User: An arginine on a beta strand sits at the heart of a site on the GRAM domain-containing protein from Nocardia. What does a nanobody need to fit there?

The target sequence is: MGLWIGSPELDASEKVIWQQLANRTQGGRAVGGRLYLTGARLLFVPNHLDALTGGKRWEVSLGQVRAVGRQSPDGGLFSGGLRTRLLIETDTGTELFVIGQLDEVIEILETAVPL

The starting nanobody is: QVQLVESGGGLVQAGGSLRLSCAASGRIFGFEFMGWYRQAPGKQRELVAAITSNGRTTYGDFVKGRFTISRGNAKNTVYLQMNSLSVEDTAVYYCAASTIVRLREGTYDESDMDYWGQGTQVTVSS

Predicted complex (target, then binder):
């Protein structure tokens, strides 16, 4: 049994535009899972094992996103801090993700998110 | 701990050129954003040029193609080539850097900068 990820629990008319594996920084750890973009929101669904150990779902409506960007490594061994991370700034705070093809991801998010 | 050290300022005649350098020490990781701001007496500090870790550049409107920002071969080094200088370019030039870049409409806000150099004087005589 490898890593599997729970359903994003979308509304009936909601469709996934883009999705990708990511590790979300949650305190001092990186939570593995999948980041989803829909027409209405961004949401992160942890893989099953990380969810059982306190990894949390996260979501934000696209209208509450204030910036998309990058954060340089800070040296955190277990938080994902050895990698440049995707930064998503929202009304309620900043989220950081280790994610592949970061430049392409940012372009996708910049197109979809009204900034 | 992190220190930004500018060099290359000085006195130059109008129409001349200068090349500013900034080197950062005290950090083994790179910055997402490095750039130059300037402040003339009685004026507010303003963006001159900036470059992100992926090479995207931005210039203040007053630059009008006269200045070029670049990253050096050495990590955490940035240069500003200033050509066709005029008396209005007289100012203290500050290097600035951030570990975060935010991609949003508008300008690169100086409040986003984590680190600042002490500045280097550029004086353009007529």
């Amino acid at each position: 049994m490898g890593l599997w990820i729970g359903s994003p629990e979308l509304d009936a008319s909601e469709k996934v535009i883009w999705q990708q594996l990511a590790n979300r920084t949650q305190g001092g750890r990186a939570v593995g899972g999948r980041l989803y973009l829909t027409g209405a929101r961004l949401l992160f669904v942890p893989n099953h094992l990380d969810a059982l150990t306190g990894g949390k779902r996260w979501e934000v409506s696209l209208g509450q996103v204030r910036a998309v960007g990058r954060q340089s490594p800070d040296g955190g061994l277990f938080s994902g801090g050895l990698r440049t991370r995707l930064l998503i700034e929202t009304d309620t705070g900043t989220e950081l993700f280790v994610i592949g093809q970061l430049d392409e991801v940012i372009e996708i998010l910049e197109t979809a998110v009204p900034l | 701990q992190v220190q930004l050290v500018e060099s290359g300022g000085g006195l130059v005649q109008a129409g001349g050129s200068l090349r500013l350098s900034c080197a950062a020490s005290g950090r083994i990781f790179g910055f997402e954003f490095m750039g130059w701001y300037r402040q003339a007496p009685g004026k507010q500090r303003e963006l001159v040029a900036a470059i992100t870790s992926n090479g995207r550049t931005t210039y203040g409107d007053f630059v009008k193609g006269r200045f070029t920002i670049s990253r050096g071969n050495a990590k955490n080094t940035v240069y500003l080539q200033m050509n066709s200088l005029s008396v209005e370019d007289t100012a203290v030039y500050y290097c600035a850097a951030s570990t975060i870049v935010r991609l949003r409409e508008g300008t690169y806000d100086e409040s986003d900068m984590d680190y600042w150099g002490q500045g280097t004087q550029v004086t353009v005589s007529s």

Expert: Every structure and binding outcome here is computed rather than measured. That arginine is the target's R70. The binder's CDR3 loop runs alongside its strand, with V101, L103 and T99 making backbone hydrogen bonds to target R70, V68 and S72, respectively. Binder R102 and R104 form salt bridges with target E89, while CDR1 covers the target loop from S72 to G75. Each design is compared with the parent sequence, meaning the best one so far.

User: What does R to G at position 27 of the binder do?

Expert: The modelled interface deteriorates sharply. In CDR1, R27 hydrogen-bonds to target S72 and the backbone of P73, and with glycine the binder has no reliable placement. The lost bonds need not be the whole cause, since glycine may also make the loop too flexible.

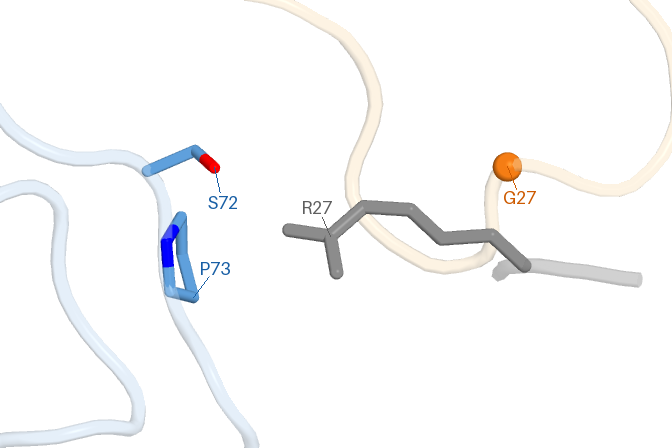
R to G at position 27 near target S72 and P73, with the old side chain gray, the new residue orange and the target's residues blue. The close-ups each come from a single predicted structure, whose polar contacts are dashed; the description keeps to bonds found in a majority of the models.

User: How about R to K at position 102 with R to F at position 104?

Expert: This pair is predicted to impair binding severely. Both arginines pair with target E89, and R102 also rests against A67. Lysine keeps a positive charge while phenylalanine has none, but no dependable complex emerges to show which mutation matters.

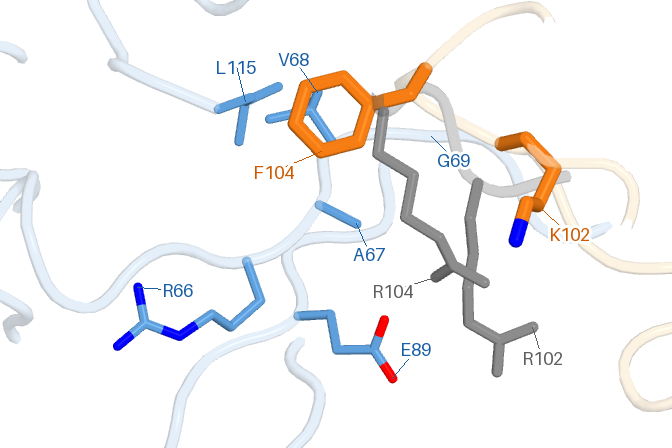
R to K at position 102 and R to F at position 104, overlaid on the parent pose near target A67 and E89.

User: And I to N at position 100 with R to H at position 102?

Expert: The modelled interface deteriorates greatly, leaving the binder's position uncertain. I100 lies against target Q71 and L87, where polar asparagine may suit the leucine poorly. Histidine, shorter than arginine and mostly neutral, is unlikely to preserve the salt bridge to target E89.

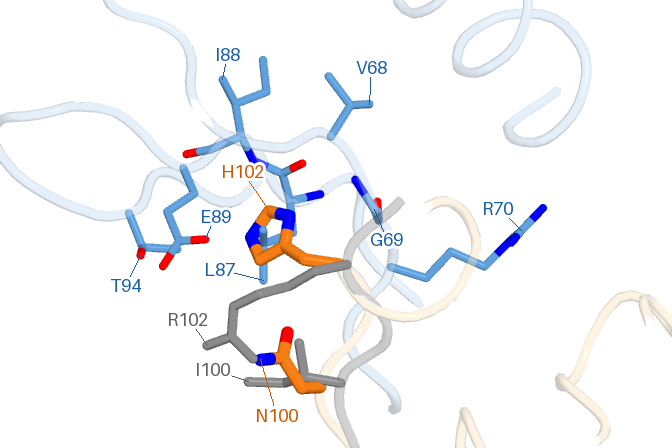
I to N at position 100 and R to H at position 102, overlaid on the parent pose near target L87 and E89.

User: What follows from E to S at position 32 and T to K at position 99?

Expert: They are predicted to impair binding heavily, and no trustworthy arrangement appears. Binder E32 lies along target R70, Q71 and S72, while T99 bonds to S72 through its backbone. Removing an acid and adding a base so near R70 may be electrostatically unfavorable.

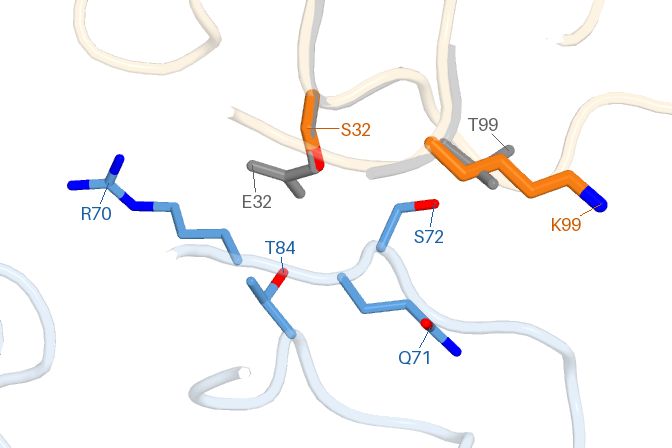
E to S at position 32 and T to K at position 99, overlaid on the parent pose near target R70 and S72.

User: What about E to Q at position 32 with E to Y at position 105?

Expert: The modelled interface deteriorates markedly, with no clear docking. Glutamine keeps roughly the shape of E32 beside target R70 but lacks its charge. E105 only grazes target L115, yet a bulky ring there could also contribute.

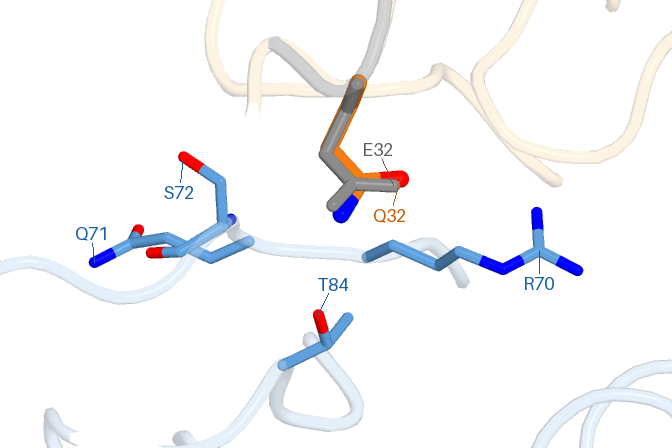
E to Q at position 32, overlaid on the parent pose near target R70, Q71 and S72.

User: Suppose the mutations are N to S at position 54 and R to Y at position 102?

Expert: That design is predicted to impair binding greatly and cannot be placed with confidence. N54, in CDR2, only brushes target R70 and D103. Tyrosine cannot reproduce the salt bridge from R102 to target E89, a plausible cost that this pair does not isolate.

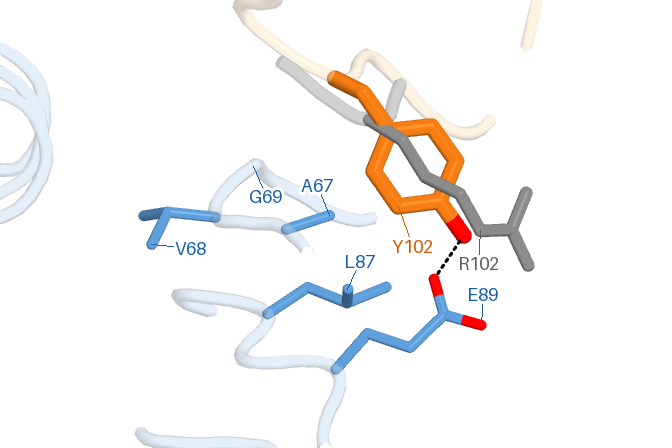
R to Y at position 102, with target A67, L87 and E89.

User: How does F to I at position 29 fare with R to V at position 102?

Expert: The modelled interface deteriorates, and the binder sits differently. The F29 ring covers target P73, D74 and G75, whereas isoleucine meets S72. Valine touches target R66 in place of A67 and E89. Either mutation could drive the shift.

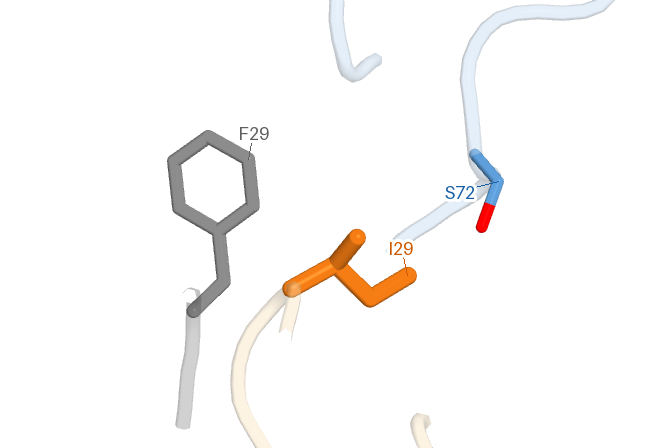
F to I at position 29 near target S72, with the parent binder overlaid on the new pose.

User: What happens with S to Y at position 53 and T to Y at position 99?

Expert: Together they are predicted to impair binding severely. Binder S53 sits just within reach of target R70, and the T99 backbone bonds to S72. Large rings may crowd this area, though the model is too uncertain to show it.

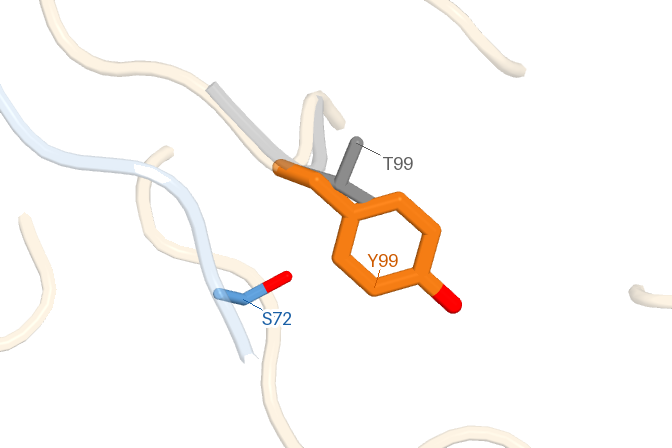
T to Y at position 99, overlaid on the parent pose near target S72.

User: And E to S at position 32 with R to Y at position 104?

Expert: The modelled interface deteriorates steeply, without a credible pose. The binder gives up both the acid beside target R70 and an arginine paired with target E89, so poorer charge matching is a reasonable guess.

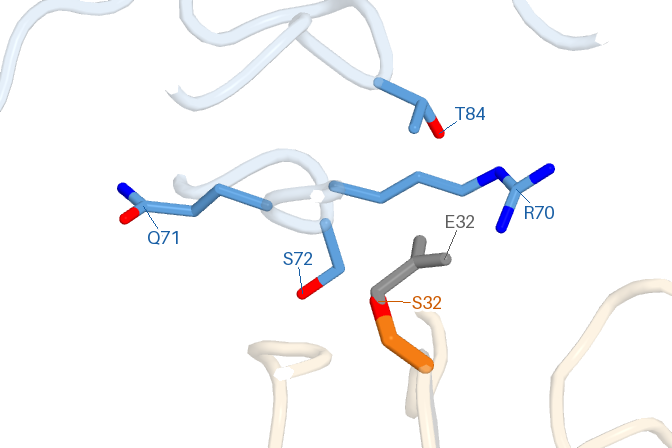
E to S at position 32, overlaid on the parent pose near target R70, Q71 and S72.

User: What of F to H at position 29 with E to D at position 32?

Expert: These are predicted to impair binding greatly, and the docking is unresolved. Histidine offers target P73 to G75 a smaller, more polar ring, and aspartate offers R70 the same charge with less reach. Keeping a ring and an acid is apparently not enough.

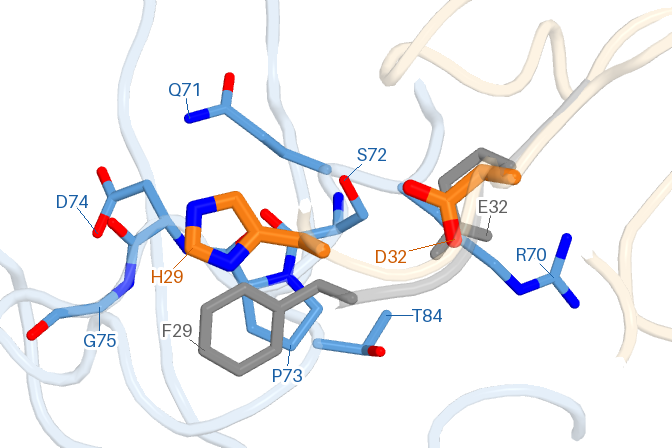
F to H at position 29 and E to D at position 32, overlaid on the parent pose near target R70 and P73.

User: How about L to W at position 103 with M to F at position 113?

Expert: The modelled interface improves, and this becomes the parent sequence. Tryptophan keeps the backbone bond to target V68 and lies against G69, R70 and the helix residue I106, where leucine meets E110. Binder S53 also gains a hydrogen bond to R70. Position 113 makes no lasting target contact with either side chain, but it might influence the shape of CDR3, so neither mutation can take sole credit.

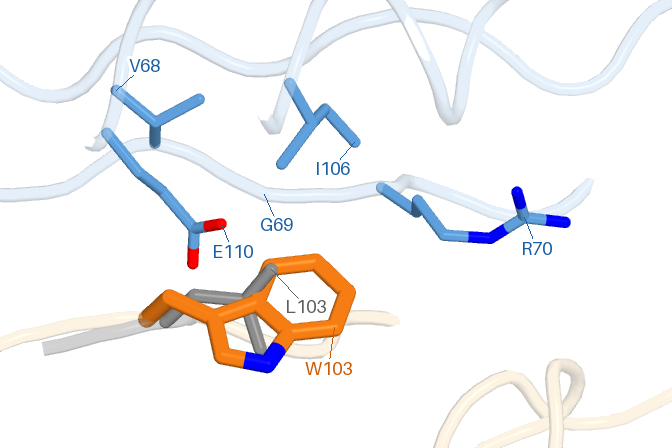
L to W at position 103, with target V68, G69, R70, I106 and E110.

User: What does W to L at position 103 do alongside E to R at position 105?

Expert: The pair is predicted to improve binding and is carried forward with F113. Leucine holds the backbone bond and nestles against target V68, G69 and I106. E105 rests on target L115, while arginine only skims L115 and E110. Target R70 loses a salt bridge from binder E32 and the bond from S53, so the contacts do not readily explain the gain. A positive charge near E110 may help.

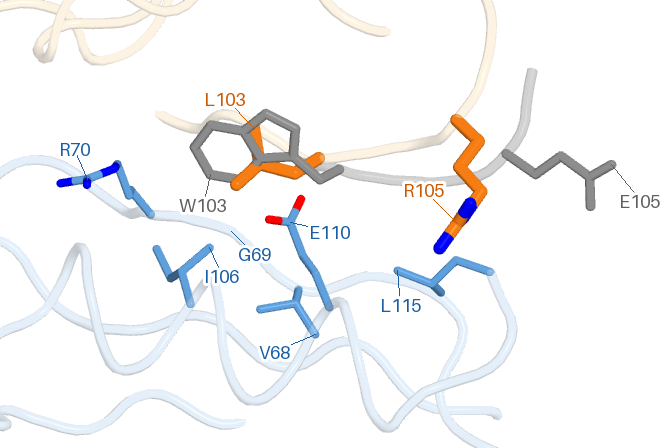
W to L at position 103 and E to R at position 105, with target I106, E110 and L115.

User: And R to Y at position 102 with L to T at position 103?

Expert: The modelled interface deteriorates sharply. Tyrosine contacts target A67, L87 and E89, but a hydrogen bond replaces the E89 salt bridge. Threonine keeps the backbone pairing and the I106 contact and adds hydrogen bonds to target V68 and E110, while losing leucine's packing against V68 and G69. Elsewhere, binder R104 meets target L115 and binder N54 leaves R70. The new polar bonds seem a poor exchange for charge and nonpolar packing.

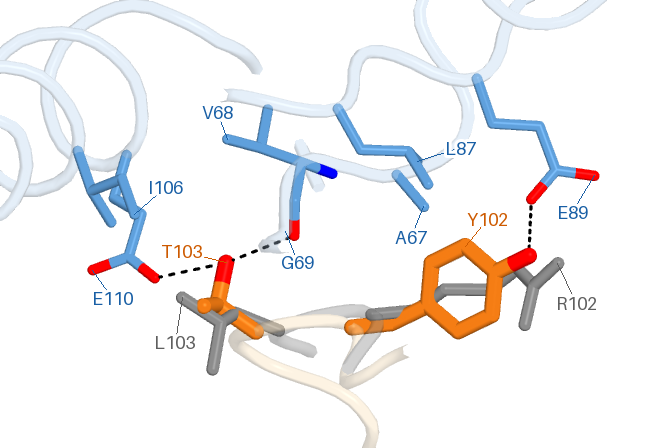
R to Y at position 102 and L to T at position 103, with target V68, E89, I106 and E110.

User: What about I to Y at position 100?

Expert: This mutation is predicted to improve binding, and it joins the parent sequence. Tyrosine lies on target Q71 and L87, as isoleucine does. Around it, binder E32 regains its salt bridge to R70, S53 regains its hydrogen bond there, and the T99 backbone bonds to Q71, although E32 lets go of target Q71 and T84. The broader ring may seat the neighboring loops more favorably.

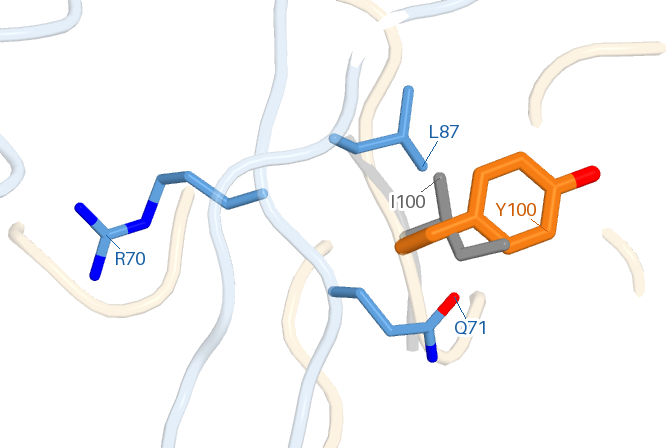
I to Y at position 100, with target R70, Q71 and L87.

User: How does L to M at position 103 fare?

Expert: The modelled interface deteriorates, so leucine stays. Methionine retains the backbone bond and packing at target V68 but loses G69 and I106. Its flexible, unbranched chain probably fills the space between strand and helix less well.

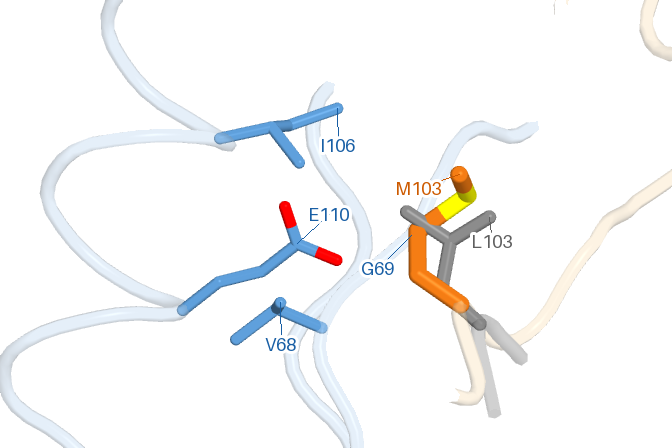
L to M at position 103, with target V68, G69 and I106.

User: And R to L at position 27 with F to W at position 29?

Expert: Predicted binding is essentially unchanged, and the parent sequence stands. Leucine drops the hydrogen bonds to target S72 and P73, while tryptophan covers P73 to G75 and also reaches L82. The effects may cancel, or the R27 bonds may be dispensable in this background.

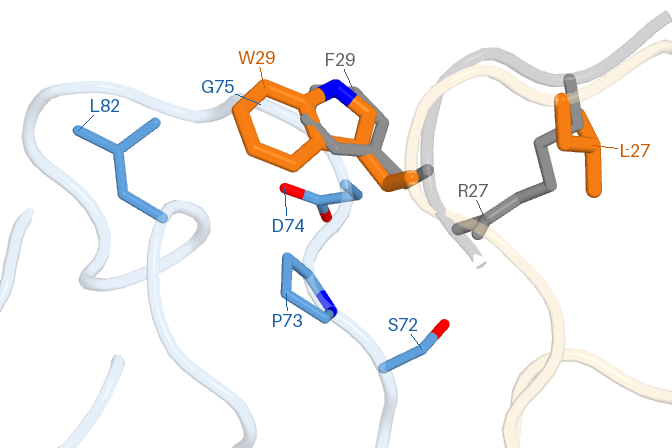
R to L at position 27 and F to W at position 29, with target S72, P73 and L82.

User: Which design comes out best overall?

Expert: The one carrying I to Y at position 100, E to R at position 105 and M to F at position 113. Its modelled interface improves greatly on the start and is predicted with confidence.

Its sequence is: QVQLVESGGGLVQAGGSLRLSCAASGRIFGFEFMGWYRQAPGKQRELVAAITSNGRTTYGDFVKGRFTISRGNAKNTVYLQMNSLSVEDTAVYYCAASTYVRLRRGTYDESDFDYWGQGTQVTVSS

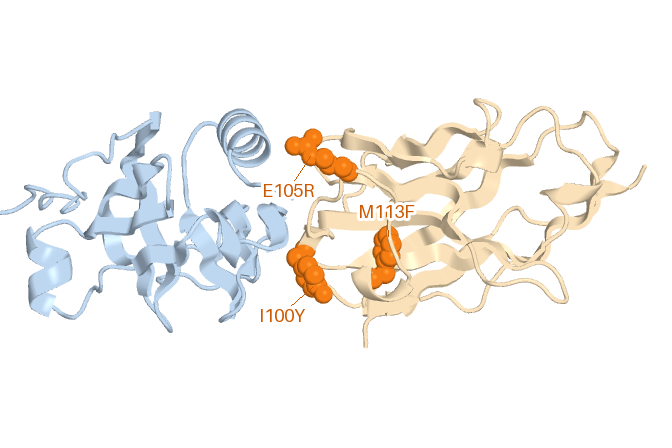
The whole final complex, with the target pale blue, the binder pale orange and side chains that differ from the start as orange spheres.

User: So what does this target want from a binder?

Expert: The predictions favor a CDR3 whose backbone, at positions 99, 101 and 103, pairs with target S72, R70 and V68. Along it they favor tyrosine at 100 over target Q71 and L87, arginine at 102 against E89, and leucine at 103 between the strand and I106. Near target E110, the best design places positive charge, with binder R56 forming a salt bridge and R105 bonding to the backbone.

Around target R70, they favor glutamate at binder position 32, supported by small polar S53 and N54. A large aromatic ring at 29 suits the target loop from P73 to G75.

They disfavor glycine at 27 and methionine at 103. Every design that replaces binder E32, T99, R102 or R104 is also predicted to impair binding, though always alongside another mutation, so the case for keeping each is less direct.